User: The target is a putative quinol monooxygenase from Rheinheimera, and the binder is a nanobody.

Target: MLTLVAEIVAEPGVAKQLKPLLEQLVGLTRKEYGCISYELYQESETHFLMFEEWLDQAALDKHMASVHFAEFNAAATQSNLLQQVKIRYLSRLN

Starting binder: DVQLQASGGGSVQAGGSLRLSCVASQNANTPMYRGWYRQVPGSQRERVALIYQSWYYLAGSVEGRFTISRDNAKNSIYLQMNNLKPEDSAVYYCRAGFKADYWGQGTQVTVSS

A model of the two together, with the target as the first chain:
């Protein structure tokens, strides 16, 4: 099982535009084979966290190659919504 | 289809810097993550850094010292390696993926005490 957190930082003033795109991404991603968890959190106006659990690396690779992931990134890029997204891999202790 | 050519490896003393480059044979506009892995003999390849548009990963062991970046006009990604340590010595491979998984031939980085 592969566990990660994506730290998603919106550009200033555009979080309202980013949030519905993230929610659409959640809905589509949860339908993927090998997606165990895909949970969106908001830490502040501009900072979001996606907690993710995947069956294995192959499942995550397929997610990153998916049409809906490409469409999310294209929409976010076209409107300059994302400042950065940092991925952190986690090891579960319990 | 996609060919990756890595360069910029070499020998430096601890505390030094190197910049690795990886040029792709095809246009970088295709949505494709790219990154760097490293391997010492007898070990598995270790994920060092990835980049895909605004998304990035840096291994905890290199955070604060290495920076990954891209130049779409040159179909290139870069790994800026600062404050190098002997444990960073490895063959560094660039990788590009999504539909198919492509690897470069690797470039040796050697950091001496």

Where do they meet?

Reply: The site spans target helices and a strand edge. Numbering each chain sequentially, binder CDR2 residues S54 and Y56 form backbone hydrogen bonds along that edge, at target V85 and I87. Binder W55 and F98 reach the helices, while E63 and R95 form salt bridges with target K86 and D61. All structures and outcomes here are computed, not measured.

User: Do L to F at position 50 and W to Y at position 55 make a better binder?

Reply: Yes, a far better one by prediction, and it becomes the template for the next round. F50 packs against target I87 and Y89, where leucine has no stable contact. Y55 loses target A6 and I87 but keeps F69, V85 and the hydrogen bond to N73. Neither change can take sole credit.

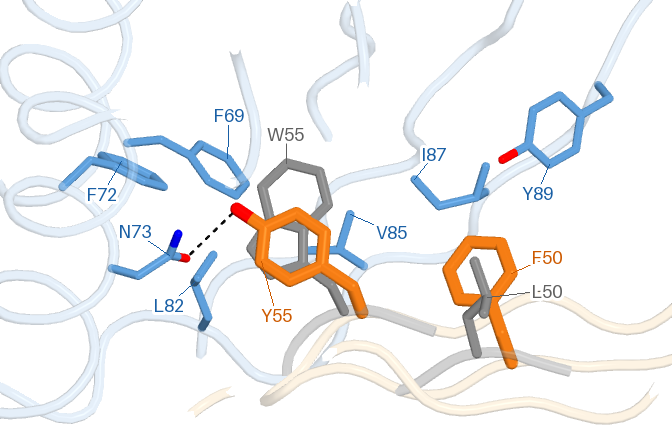
W to Y at position 55 and L to F at position 50, old side chains gray and new orange, with target F69, N73, I87 and Y89 in blue. In every panel, a dashed line is a polar contact in that particular model; the discussion ignores those that don't recur across predictions.

User: How do S to V at position 54 and Y to I at position 56 affect the favourability of binding?

Reply: Predicted favourability goes down, so the template stays. Backbone bonding survives and V54 gains target L82, but I56 loses tyrosine's packing against V85 and K86, which probably outweighs that gain.

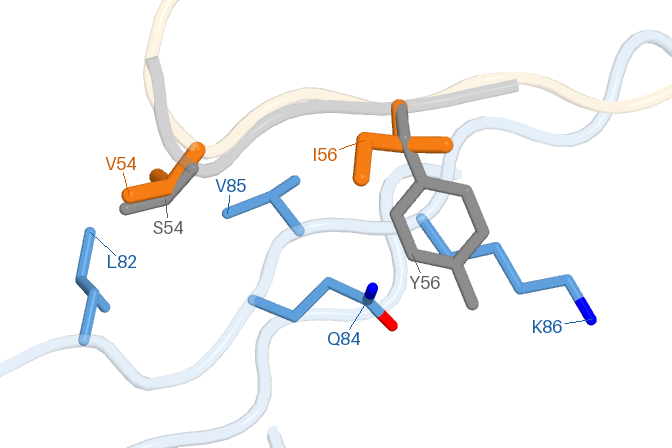
Y to I at position 56 and S to V at position 54, with target L82, Q84, V85 and K86.

User: How do F to L at position 50 and F to V at position 98 alter recognition?

Reply: Predicted recognition worsens. L50 loses target I87 and only grazes Y89. Binder residue 98 trades target M64 for A65, which binder K99 also meets. Either lost ring could be responsible.

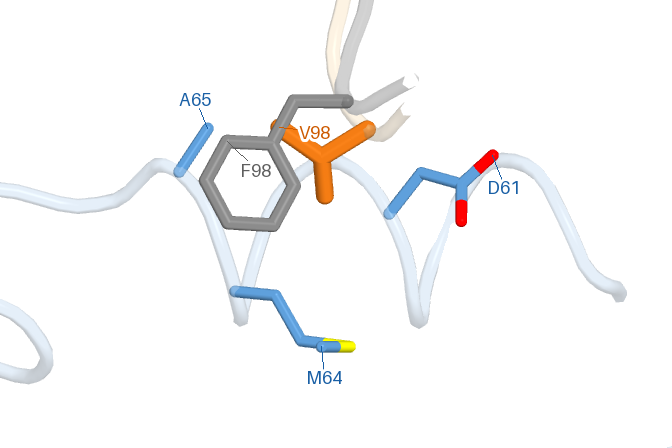
F to V at position 98, with target D61, M64 and A65.

User: Which way does F to N at position 50 push binding?

Reply: Downward, in the prediction. Packing against target I87 and Y89 disappears, perhaps because asparagine is too short to reach them.

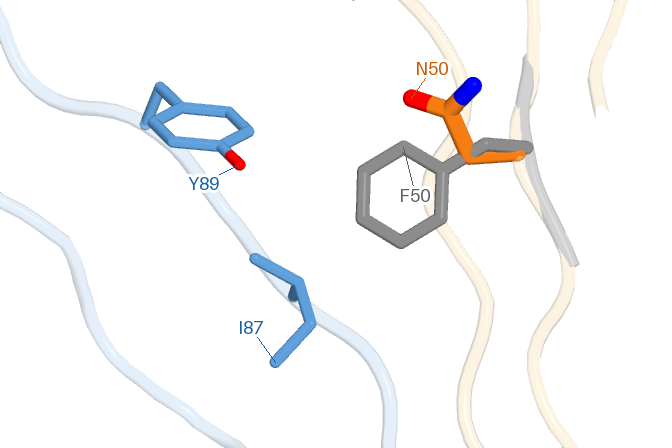
F to N at position 50, with target I87 and Y89.

User: Do Y to D at position 52 and S to N at position 54 undermine the template?

Reply: Yes, they weaken predicted binding. N54 keeps serine's backbone bond to target V85, but D52 loses the contact with F69. A short, charged side chain probably suits that nonpolar ring poorly, though the changes are not separated.

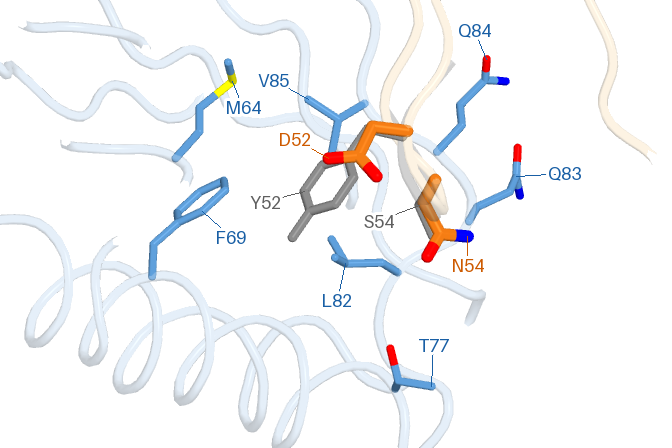
S to N at position 54 and Y to D at position 52, with target F69, L82 and V85.

User: Do F to V at position 50 and S to W at position 54 make a better binder?

Reply: No, a far worse one is predicted. W54 adds broad packing, including target N73, T77 and L82, but V50 loses I87 and Y89, and binder F98 leaves target M64. Added contact in one place does not guarantee a better interface.

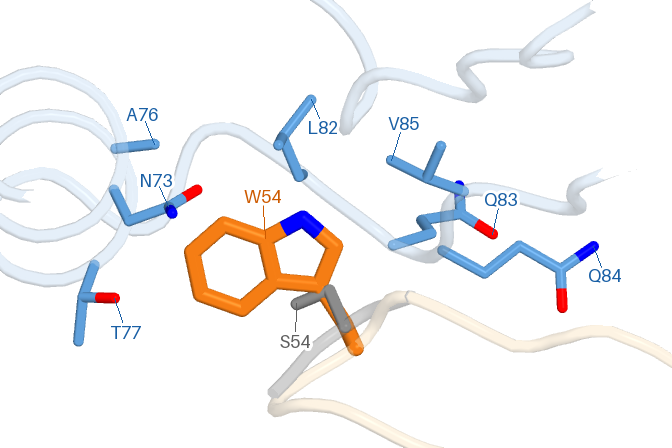
S to W at position 54, with target N73, A76, T77 and L82.

User: How does Y to I at position 56 alone affect favourability?

Reply: Predicted favourability drops sharply. Tyrosine lies along target Q84, V85 and K86, whereas this variant cannot be placed reliably. The same change costs less alongside V54, suggesting that valine helps.

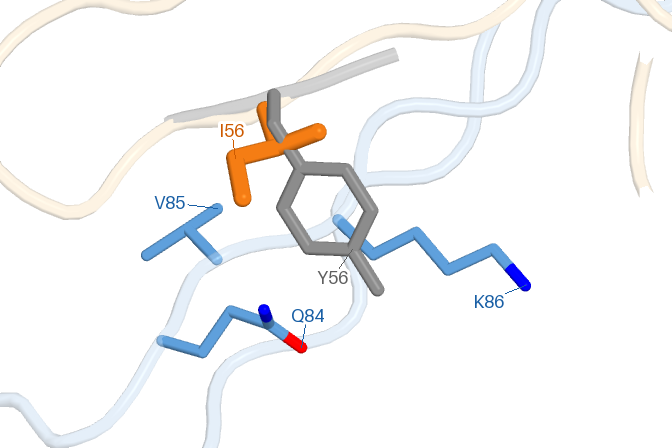
Y to I at position 56, with target Q84, V85 and K86.

User: How do Y to M at position 33 and S to V at position 54 alter recognition?

Reply: Predicted recognition improves, and both enter the template. V54 keeps the backbone bond and adds packing against target L82 and Q84, a plausible benefit of its nonpolar side chain. M33 loses a faint touch on target M64, and binder Y52 loosens from F69. Methionine's share is unclear.

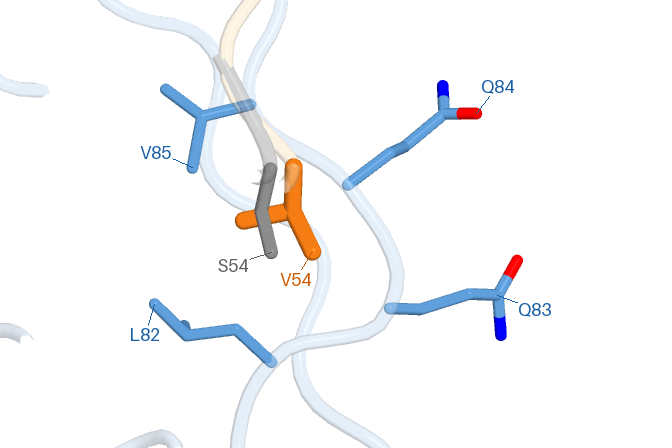
S to V at position 54, with target L82, Q84 and V85.

User: Which way do Y to F at position 56 and K to M at position 99 push binding?

Reply: Predicted binding stays about level, and the template stands. F56 preserves tyrosine's contacts, suggesting the ring matters more than the hydroxyl. M99 exchanges a glancing contact with target A65 for packing against K62.

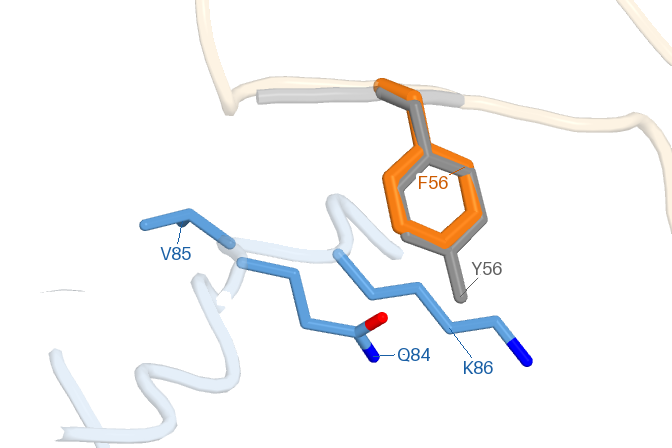
Y to F at position 56, with target Q84, V85 and K86.

User: Does Y to L at position 56 undermine the template?

Reply: Yes, modelled binding is worse. Leucine retains the backbone bonds but loses the packing along target Q84, V85 and K86. This stretch seems to need a flat ring, beyond mere hydrophobicity.

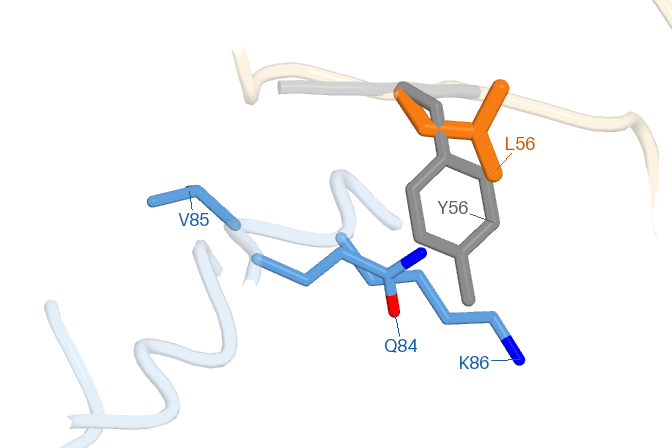
Y to L at position 56, with target Q84, V85 and K86.

User: Do F to I at position 50 and Y to R at position 52 make a better binder?

Reply: No, a much worse one by prediction. I50 loses target I87 and Y89. R52 swaps light contact with target F69 and N73 for a hydrogen bond to M64's backbone, while binder F98 loses M64. The new bond apparently cannot offset the losses.

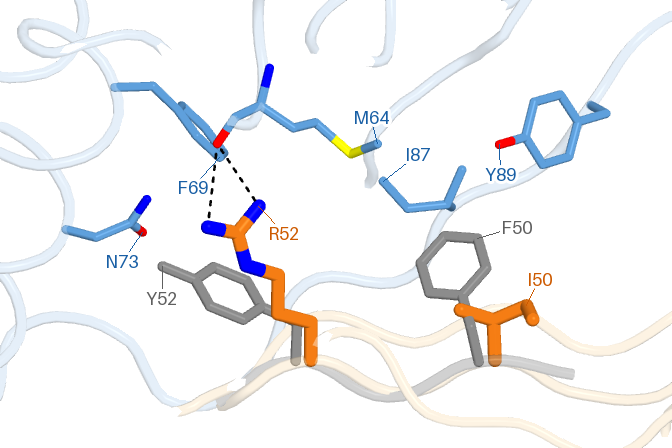
Y to R at position 52 and F to I at position 50, with target M64, F69, I87 and Y89.

User: How does Y to D at both positions 52 and 56 affect favourability?

Reply: Computed favourability falls steeply, and no dependable binding pose emerges. Removing the ring that covers target Q84 to K86 fits earlier losses, although position 52 may contribute.

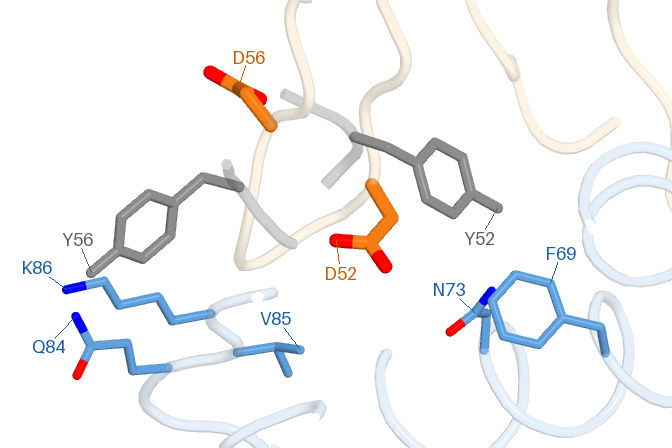
Y to D at positions 56 and 52, with target F69, N73, Q84 and K86.

User: How does Y to V at position 57 alter recognition?

Reply: Predicted recognition worsens greatly. Valine still meets target I87 and Y89, but binder F50 loses both and binder R47 loses Y89. The tyrosine may support its neighbours' packing.

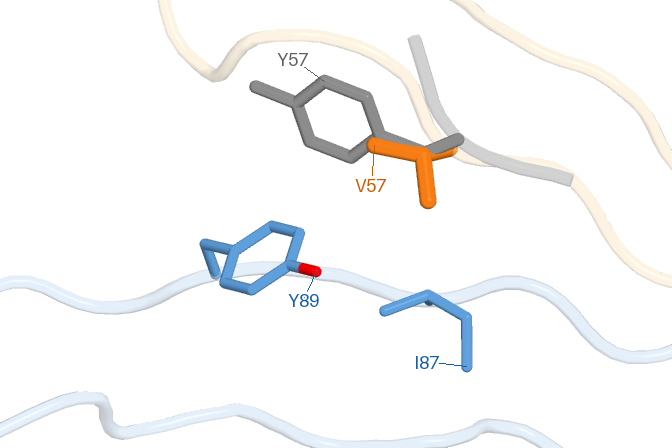
Y to V at position 57, with target I87 and Y89.

User: Which way do Y to S at position 55 and Y to L at position 56 push binding?

Reply: Far downward in the prediction, with no trustworthy placement. Leucine alone costs less, so removing Y55's packing on target F69 and V85 and its hydrogen bond to N73 probably adds harm.

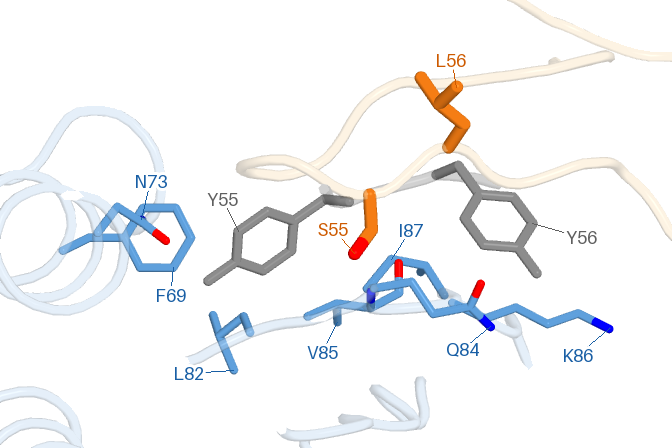
Y to S at position 55 and Y to L at position 56, overlaid on the template's pose, with target F69, N73, V85 and K86.

User: Do Y to K at position 55 and R to N at position 95 undermine the template?

Reply: Yes, predicted binding suffers severely, and the pose is uncertain. Binder R95 has no stable contact in this template, so suspicion falls on replacing the ring beside target F69 and V85 with a charge, though neither change is isolated.

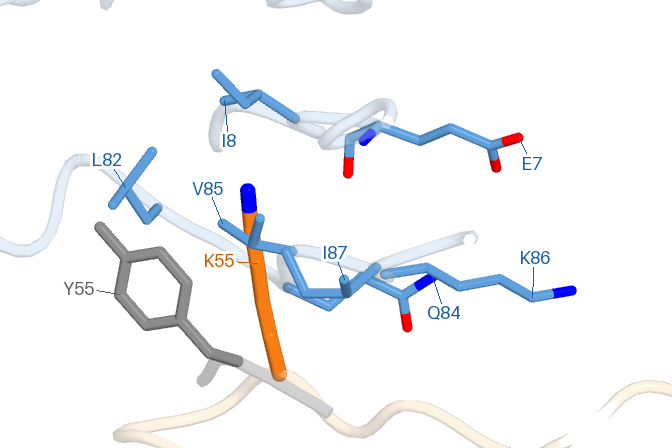
Y to K at position 55, overlaid on the template's pose, with target L82, V85 and I87.

User: Does F to Q at position 50 make a better binder?

Reply: Yes, by prediction it does, and it becomes the template. Glutamine gives up target I87 but packs against Y89 and hydrogen-bonds to it, plausibly because it reaches farther than asparagine. Binder M33 and Y52 take over target M64 from F98, and Y52 regains F69.

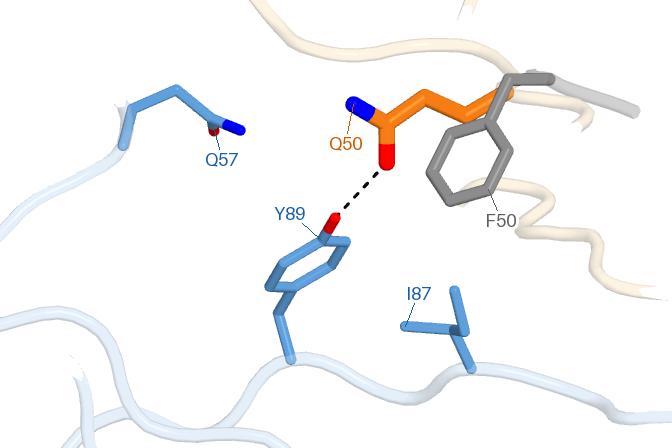
F to Q at position 50, with target Q57, I87 and Y89.

User: Which design is best overall?

Reply: This latest template, carrying M33, Q50, V54 and Y55. It is predicted to bind far better than the start, with a confidently modelled interface.

Final binder: DVQLQASGGGSVQAGGSLRLSCVASQNANTPMMRGWYRQVPGSQRERVAQIYQVYYYLAGSVEGRFTISRDNAKNSIYLQMNNLKPEDSAVYYCRAGFKADYWGQGTQVTVSS

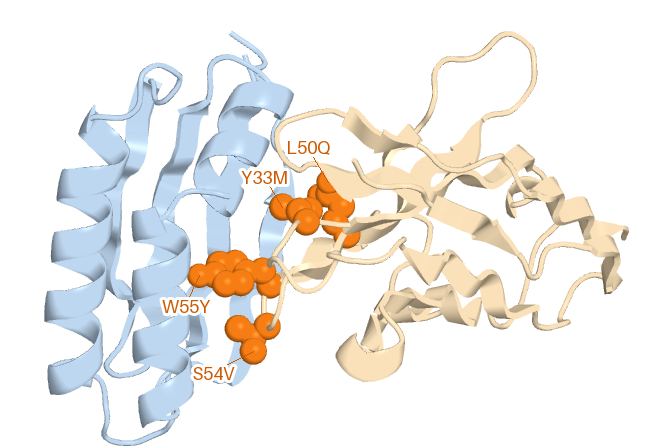
The final complex, target pale blue and binder pale orange, with side chains that differ from the start as orange spheres.

User: What does this target want from a binder?

Reply: The predictions favour a CDR2 backbone paired with target V85 and I87, with aromatic side chains at binder positions 55 to 57. Tyrosine at 55 meets target F69 and N73, tyrosine or apparently phenylalanine at 56 covers the strand, and tyrosine at 57 lies against I87 and Y89.

They also favour compact, nonpolar valine at 54 beside target L82, tyrosine at 52 against M64 and F69, and a side chain at 50 that reaches Y89, glutamine ahead of phenylalanine. Around these, binder R47, E63 and R95 make polar links to target Q57, K86 and D61, whose individual value is untested.

They disfavour removing the rings at 55 to 57 and shortening residue 50 to asparagine. On evidence from paired changes only, they also disfavour leucine, isoleucine or valine at 50, charges at 52 or 55, and tryptophan at 54.